The target was a CRISPR-associated protein from Bacteroidales, possibly a single domain of it: MLINLSNHPYEKWDEKQKNTALNQFNSVVDIPFPEIDPMADTEEVASLATEYLLRCKVKLAASKDKSNALHISGEPCFLYQFVALAKEQQIDCVCSTTLRLVTNEGNIKTSIFQFVQFRNY

The starting design was a 63-residue helical minibinder: HHQSEEDYDAMVQRLFEVMKEEYEEMDEDEREAFKHYLEVERDNGDDDVERVAIEIFLAYINA

Here is the predicted structure of the unmutated complex.
Amino acid sequence: MLINLSNHPYEKWDEKQKNTALNQFNSVVDIPFPEIDPMADTEEVASLATEYLLRCKVKLAASKDKSNALHISGEPCFLYQFVALAKEQQIDCVCSTTLRLVTNEGNIKTSIFQFVQFRNY
Amino acid sequence: HHQSEEDYDAMVQRLFEVMKEEYEEMDEDEREAFKHYLEVERDNGDDDVERVAIEIFLAYINA
Repeated sequence: MLINLSNHPYEKWDEKQKNTALNQFNSVVDIPFPEIDPMADTEEVASLATEYLLRCKVKLAASKDKSNALHISGEPCFLYQFVALAKEQQIDCVCSTTLRLVTNEGNIKTSIFQFVQFRNY
Repeated sequence: HHQSEEDYDAMVQRLFEVMKEEYEEMDEDEREAFKHYLEVERDNGDDDVERVAIEIFLAYINA
């Protein structure tokens, strides 16, 4: 099971990203990324990360899949606290990597971002 | 200083509420798997705020 804690839900992923996730993790579950109050202090962000890691662990506890990970991207302070807690508990966290492809058709430049892999934090 | 004990209790309550919210949305098979997971975490976990919240939650659903 891959738990997607990001602003980019699974249904909006490209086919390569979807197929890679299903091949490696068998299933994908979206958890809504929390709103990080800009007025919150570091301790409040750490507490929210503890809460959201428990939400992820609850979903993983219901899973019978052999390969599990947490896919996370978002607000950098929450991200750091969350990944640090997950690593302490030996829970794998990954991000998506992309390749920027630039194509020229006449005078028009187009940038396309292609999914490459899930990389461990 | 006097906030550290109140912060601990507030976190215990928050983690209890998270478990309660998730449990209420589970079916019977999911609830059984979740209870087993929590029992393992209680027995093998460190003595921390999460373990205290798990103990309180297991007592709550077994009442």

The site considered here was a helical stretch of the target comprising S47, T50, E51, L54, R55, K57, V58, K59, A61 and A62. All structures and binding effects below were computed, and none was measured. Each step applied mutations to the best binder so far, called the template. The first template was the starting design, which could not be placed on the target with confidence.

In step 1, the model indicated that D7→S, L15→F and E21→N weakened the interface with the target. The mutations removed two negative charges from the binder's first helix and enlarged one of its hydrophobic side chains. Neither design had a reliable pose, so contacts could not explain the loss.

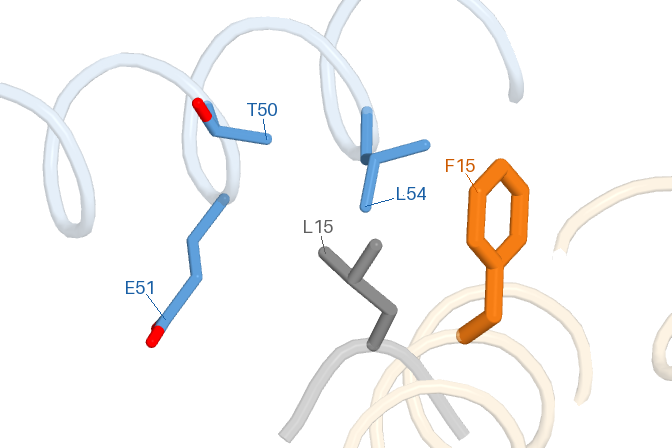
Binder mutation L15→F with target T50, E51 and L54, showing the old side chain in gray, the new one in orange and target residues in blue. Throughout, dashed lines are the polar contacts of just the one model drawn; the text counts only contacts that most of the models share.

In step 2, Q3→K and M26→Y presumably made the binder inferior to the template. The first added a positive charge near the start of helix 1, and the second replaced a flexible loop side chain with an aromatic ring. The position of the binder on the target remained uncertain.

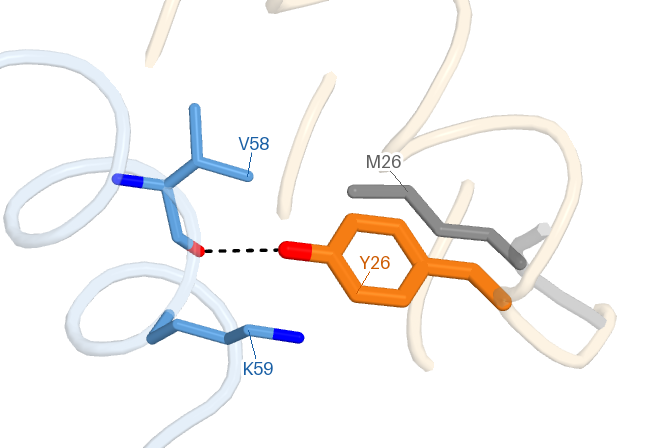
Binder mutation M26→Y with target V58 and K59.

In step 3, introducing E22→P and F34→H decreased the predicted affinity. Proline lacks the backbone hydrogen-bond donor that a helix uses and may have disturbed helix 1, while histidine made position 34 of helix 2 more polar. No dependable contacts were available to test either explanation.

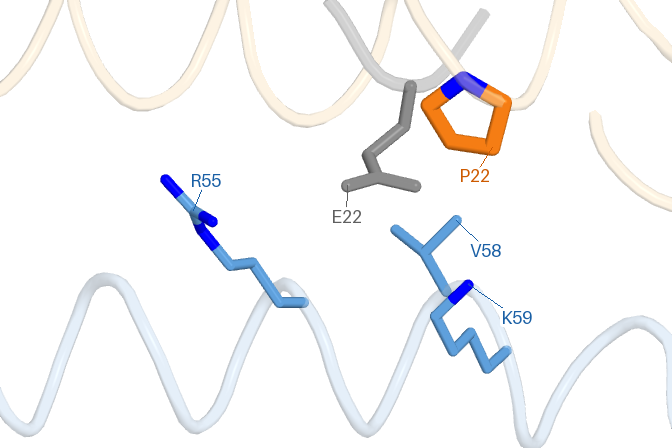
Binder mutation E22→P with target R55, V58 and K59.

In step 4, the variant with E21→D and Y37→S was expected to bind less tightly than the template. Aspartate and serine both tend to stabilize helices less than the residues they replaced, and Y37→S also removed a large ring from helix 2. No binding mode emerged.

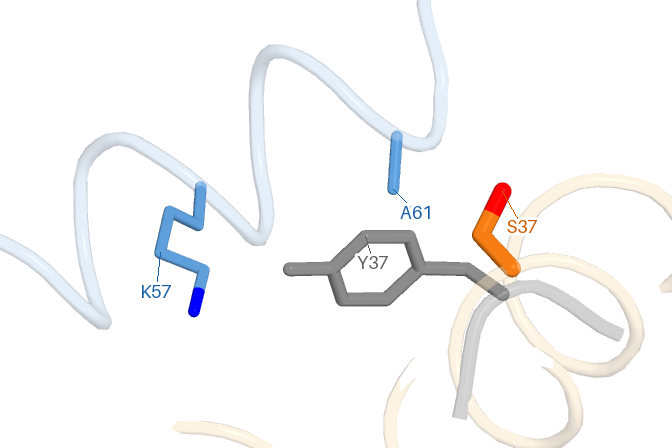
Binder mutation Y37→S with target K57 and A61.

In step 5, with R14→Y, E22→R and E50→I in place, the binder underperformed the template in the prediction. Helix 1 lost one arginine and gained another, and an acidic residue in helix 3 became hydrophobic. The variant had no trustworthy placement from which to judge these changes separately.

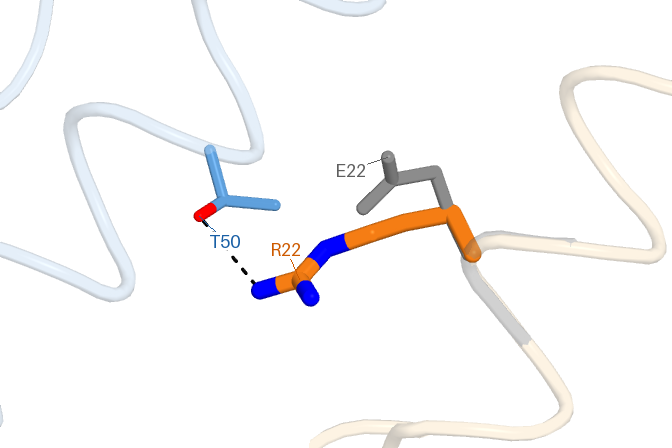
Binder mutation E22→R with target T50, with the old binder laid onto the new pose.

In step 6, V18→M and E21→D weakened the modelled interface. Both lay in helix 1, where a compact, branched side chain became long and flexible and an acidic one was shortened. The pose was again unresolved, leaving the cause open.

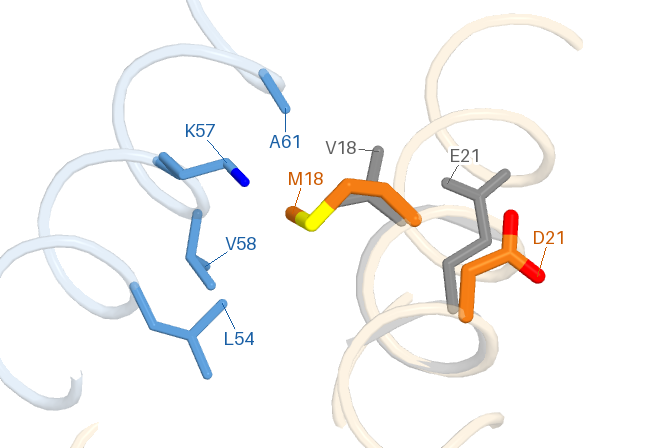
Binder mutations V18→M and E21→D with target L54, K57, V58 and A61, with the old binder laid onto the new pose.

In step 7, M11→F and R14→N were predicted to make the binder inferior to the template. The pair put an aromatic ring on helix 1 and removed a positive charge about one turn away. Neither residue had contacts that could be assigned with confidence.

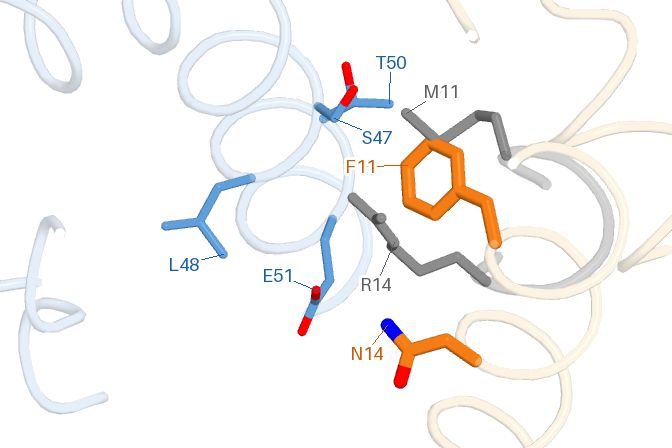
Binder mutations M11→F and R14→N with target S47, L48, T50 and E51.

In step 8, introducing R14→N and L15→Y lowered the computed affinity. The same arginine was lost, this time beside a bulkier and partly polar residue at position 15. The shared mutation suggested that R14 was useful, but it was not isolated and the pose stayed uncertain.

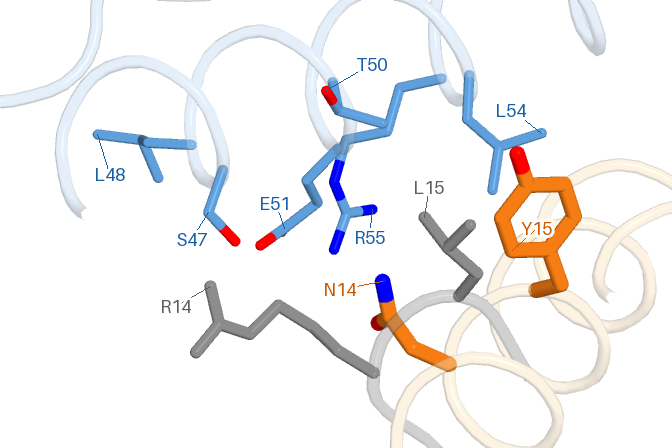
Binder mutations L15→Y and R14→N with target S47, L48, T50, E51, L54 and R55.

In step 9, the variant carrying R14→H, V18→A and A33→G was expected to bind less tightly than the template. Helix 1 lost a dependable positive charge and some hydrophobic bulk, and glycine may have loosened helix 2. There was no clear interface against which to check these effects.

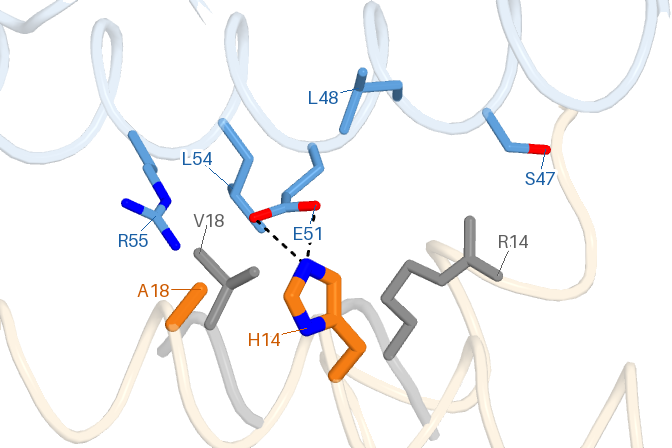
Binder mutations V18→A and R14→H with target S47, L48, E51, L54 and R55.

In step 10, with M19→Q, E21→D and E50→Y in place, the modelled binder underperformed the template. A hydrophobic residue in helix 1 became polar, a nearby acid was shortened, and helix 3 traded a charge for a ring. Placement remained too doubtful to explain the result.

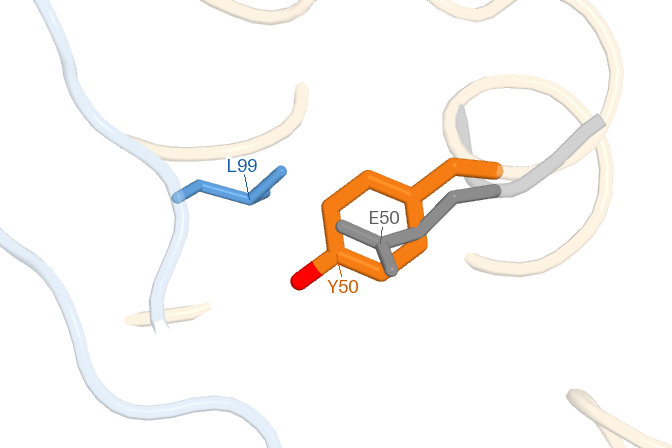
Binder mutation E50→Y with target L99, with the old binder laid onto the new pose.

In step 11, the model indicated that E22→F and Y37→S weakened the interface. Helix 1 gained an aromatic side chain while helix 2 lost one. This variant also lacked a defined binding mode, and the starting design remained the template.

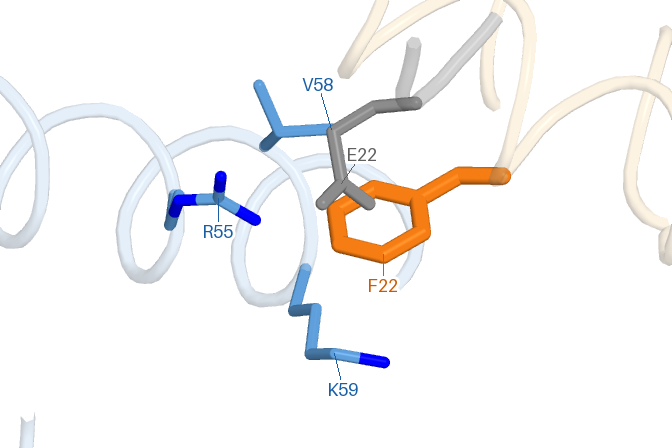
Binder mutation E22→F with target R55, V58 and K59.

In step 12, M11→F, E22→A and A33→E presumably made the binder superior to the template, and all three were carried forward. A confident pose appeared where there had been none. In helix 1, F11 rested against target S47 and T50, and A22 against target V58. In helix 2, E33 formed a salt bridge with target K64.

The small side chains of S47 and T50 plausibly left room for a ring, while alanine offered V58 a small nonpolar neighbor without disrupting the helix. That reading was consistent with the earlier losses of variants carrying proline, arginine or phenylalanine at position 22, although each had other mutations. No single change could be credited, and F11 had not been enough alongside R14→N in step 7.

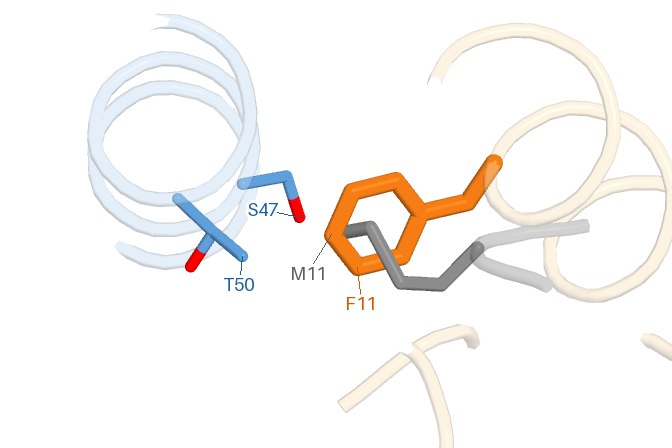
Binder mutation M11→F with target S47 and T50.

In step 13, introducing Q3→K and F34→L greatly increased the predicted affinity, and this variant became the template. Q3 had made no lasting contact, whereas K3 formed a salt bridge with target D41. L34 lay against target V58, as F34 had. Elsewhere, binder M19 gained contact with target L54 and binder E30 with target A62, while the bridge between binder E33 and target K64 disappeared.

Leucine, smaller than phenylalanine but still hydrophobic, may have let the helices settle closer to the target. The two mutations were not separated, however, and Q3→K had been part of a losing pair in step 2.

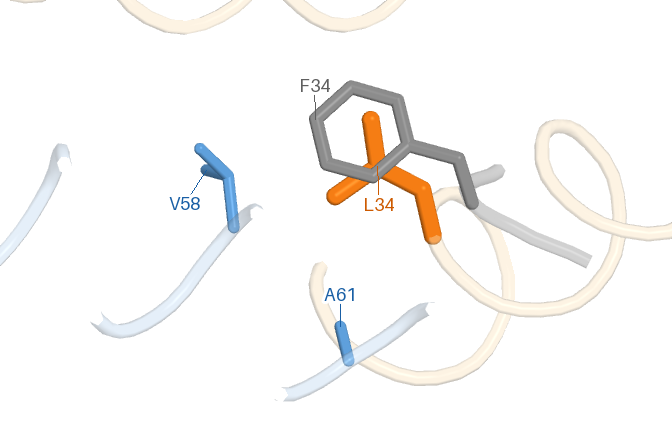
Binder mutation F34→L with target V58 and A61.

In step 14, the variant with H1→S and E33→A was expected to bind more tightly than the template, which it replaced. At the binder's N terminus, H1 had lain against target E43, whereas S1 made no persistent contact. E33 had only grazed target A61, and the restored alanine lightly brushed both A61 and A62. The bridge from binder K3 to target D41 was lost.

An uncharged, helix-favoring residue may have suited these target alanines better than a glutamate that had lost its partner, but the contacts did not clearly explain the gain. They did suggest that the K3 bridge was dispensable.

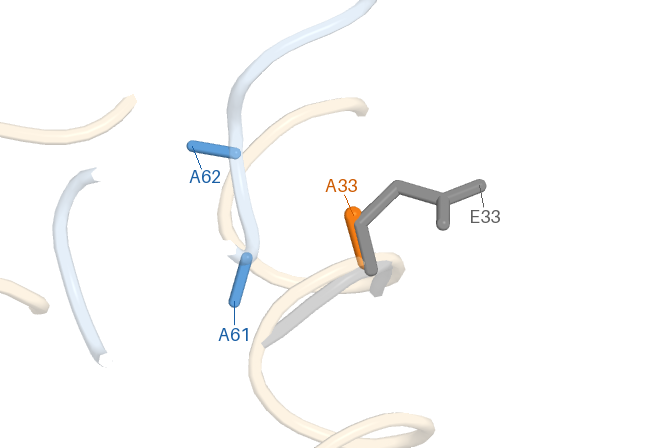
Binder mutation E33→A with target A61 and A62.

In step 15, with H2→Y and D29→E in place, the binder roughly matched the template in predicted binding, and neither mutation was kept. Neither original residue had engaged the target consistently. Y2, in helix 1, made slight contact with target E43, and the longer E29, in helix 2, reached target K64 to form a salt bridge. Such peripheral contacts may have added little because exposed charges are already well solvated by water.

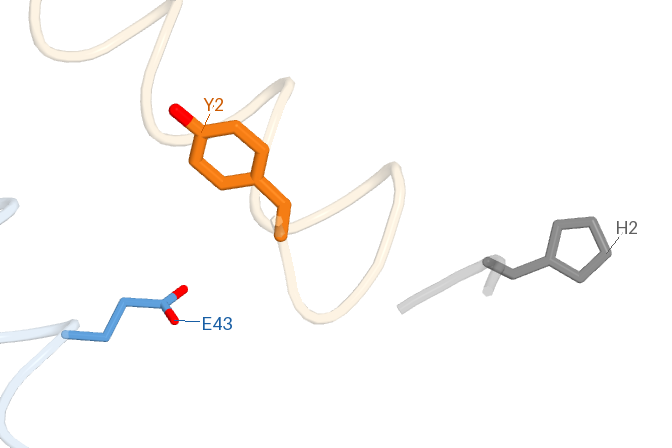
Binder mutation H2→Y with target E43, with the old binder laid onto the new pose.

In step 16, the model indicated that L15→H, V18→Q and M26→Y severely weakened the interface, and the template was retained. Binder L15 had been seated against target E51 and L54, and V18 against L54 and R55, while loop residue M26 had just reached V58 and A62. The variant could no longer be placed with confidence. The likeliest reason was that two polar side chains had replaced the hydrophobic cover over L54, although a contribution from Y26 could not be excluded.

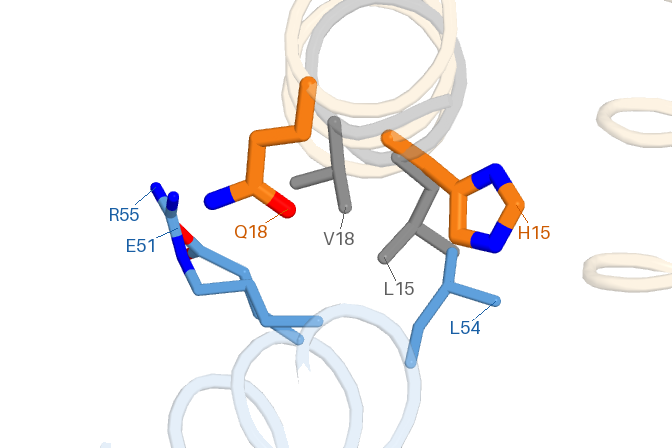
Binder mutations V18→Q and L15→H with target E51, L54 and R55, with the variant laid onto the earlier design's pose.

In step 17, F11→S and V18→I presumably made the binder inferior to the template, and they were not adopted. S11 did not maintain the contacts that F11 had made with target S47 and T50. I18 preserved the contacts of valine with target L54 and R55 and also reached E51, and the bridge from binder K3 to target D41 returned. The loss of the ring was the more plausible cause, although the extra bulk at position 18 was not tested alone.

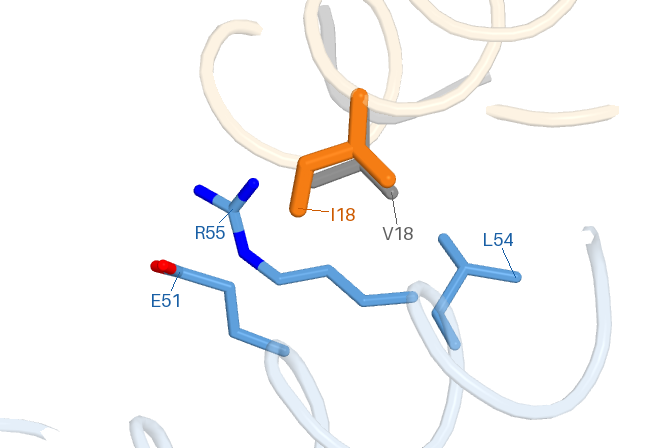
Binder mutation V18→I with target E51, L54 and R55.

The best design overall was the template established in step 14: SHKSEEDYDAFVQRLFEVMKEAYEEMDEDEREALKHYLEVERDNGDDDVERVAIEIFLAYINA

It differed from the start by H1→S, Q3→K, M11→F, E22→A and F34→L, position 33 having returned to alanine. It was predicted to bind far better than the starting design, through a confidently modelled interface.

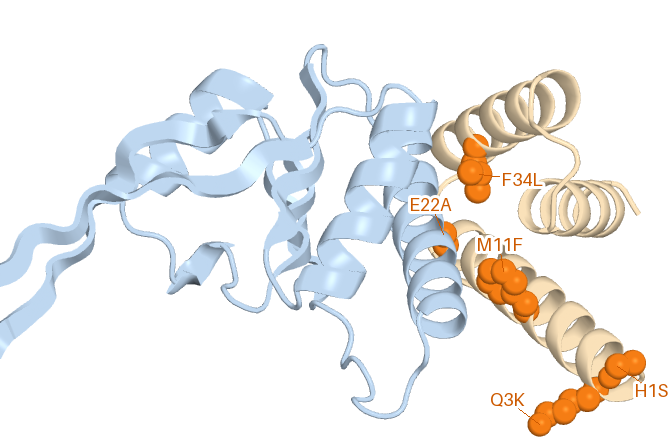
The final complex, with the target in pale blue, the binder in pale orange and the side chains that differ from the start as orange spheres.

For this target, the predictions favored a largely nonpolar binder face laid along the helical stretch from S47 to A62. In binder helix 1, this meant an aromatic ring at position 11 against target S47 and T50, aliphatic side chains at 15, 18 and 19 around target L54, and a small residue at 22 against target V58. In helix 2, it meant leucine at 34 against V58, Y37 against target K57 and A61, E30 against A62, and alanine at 33 beside A61 and A62. Complementary charges flanked this face, with binder R14 paired to target E51 and binder E50 to target K57. Every variant that replaced R14 or E50 lost, although always with other mutations and before a reliable pose existed.

The predictions disfavored variants with polar residues at 15 and 18, serine at 11 or 37, or proline or a large side chain at 22. Salt bridges to the outlying target residues D41 and K64 came and went without tracking the outcome. Because every step combined mutations, these preferences were inferences, and the best supported was to preserve close nonpolar contact around target L54 and V58.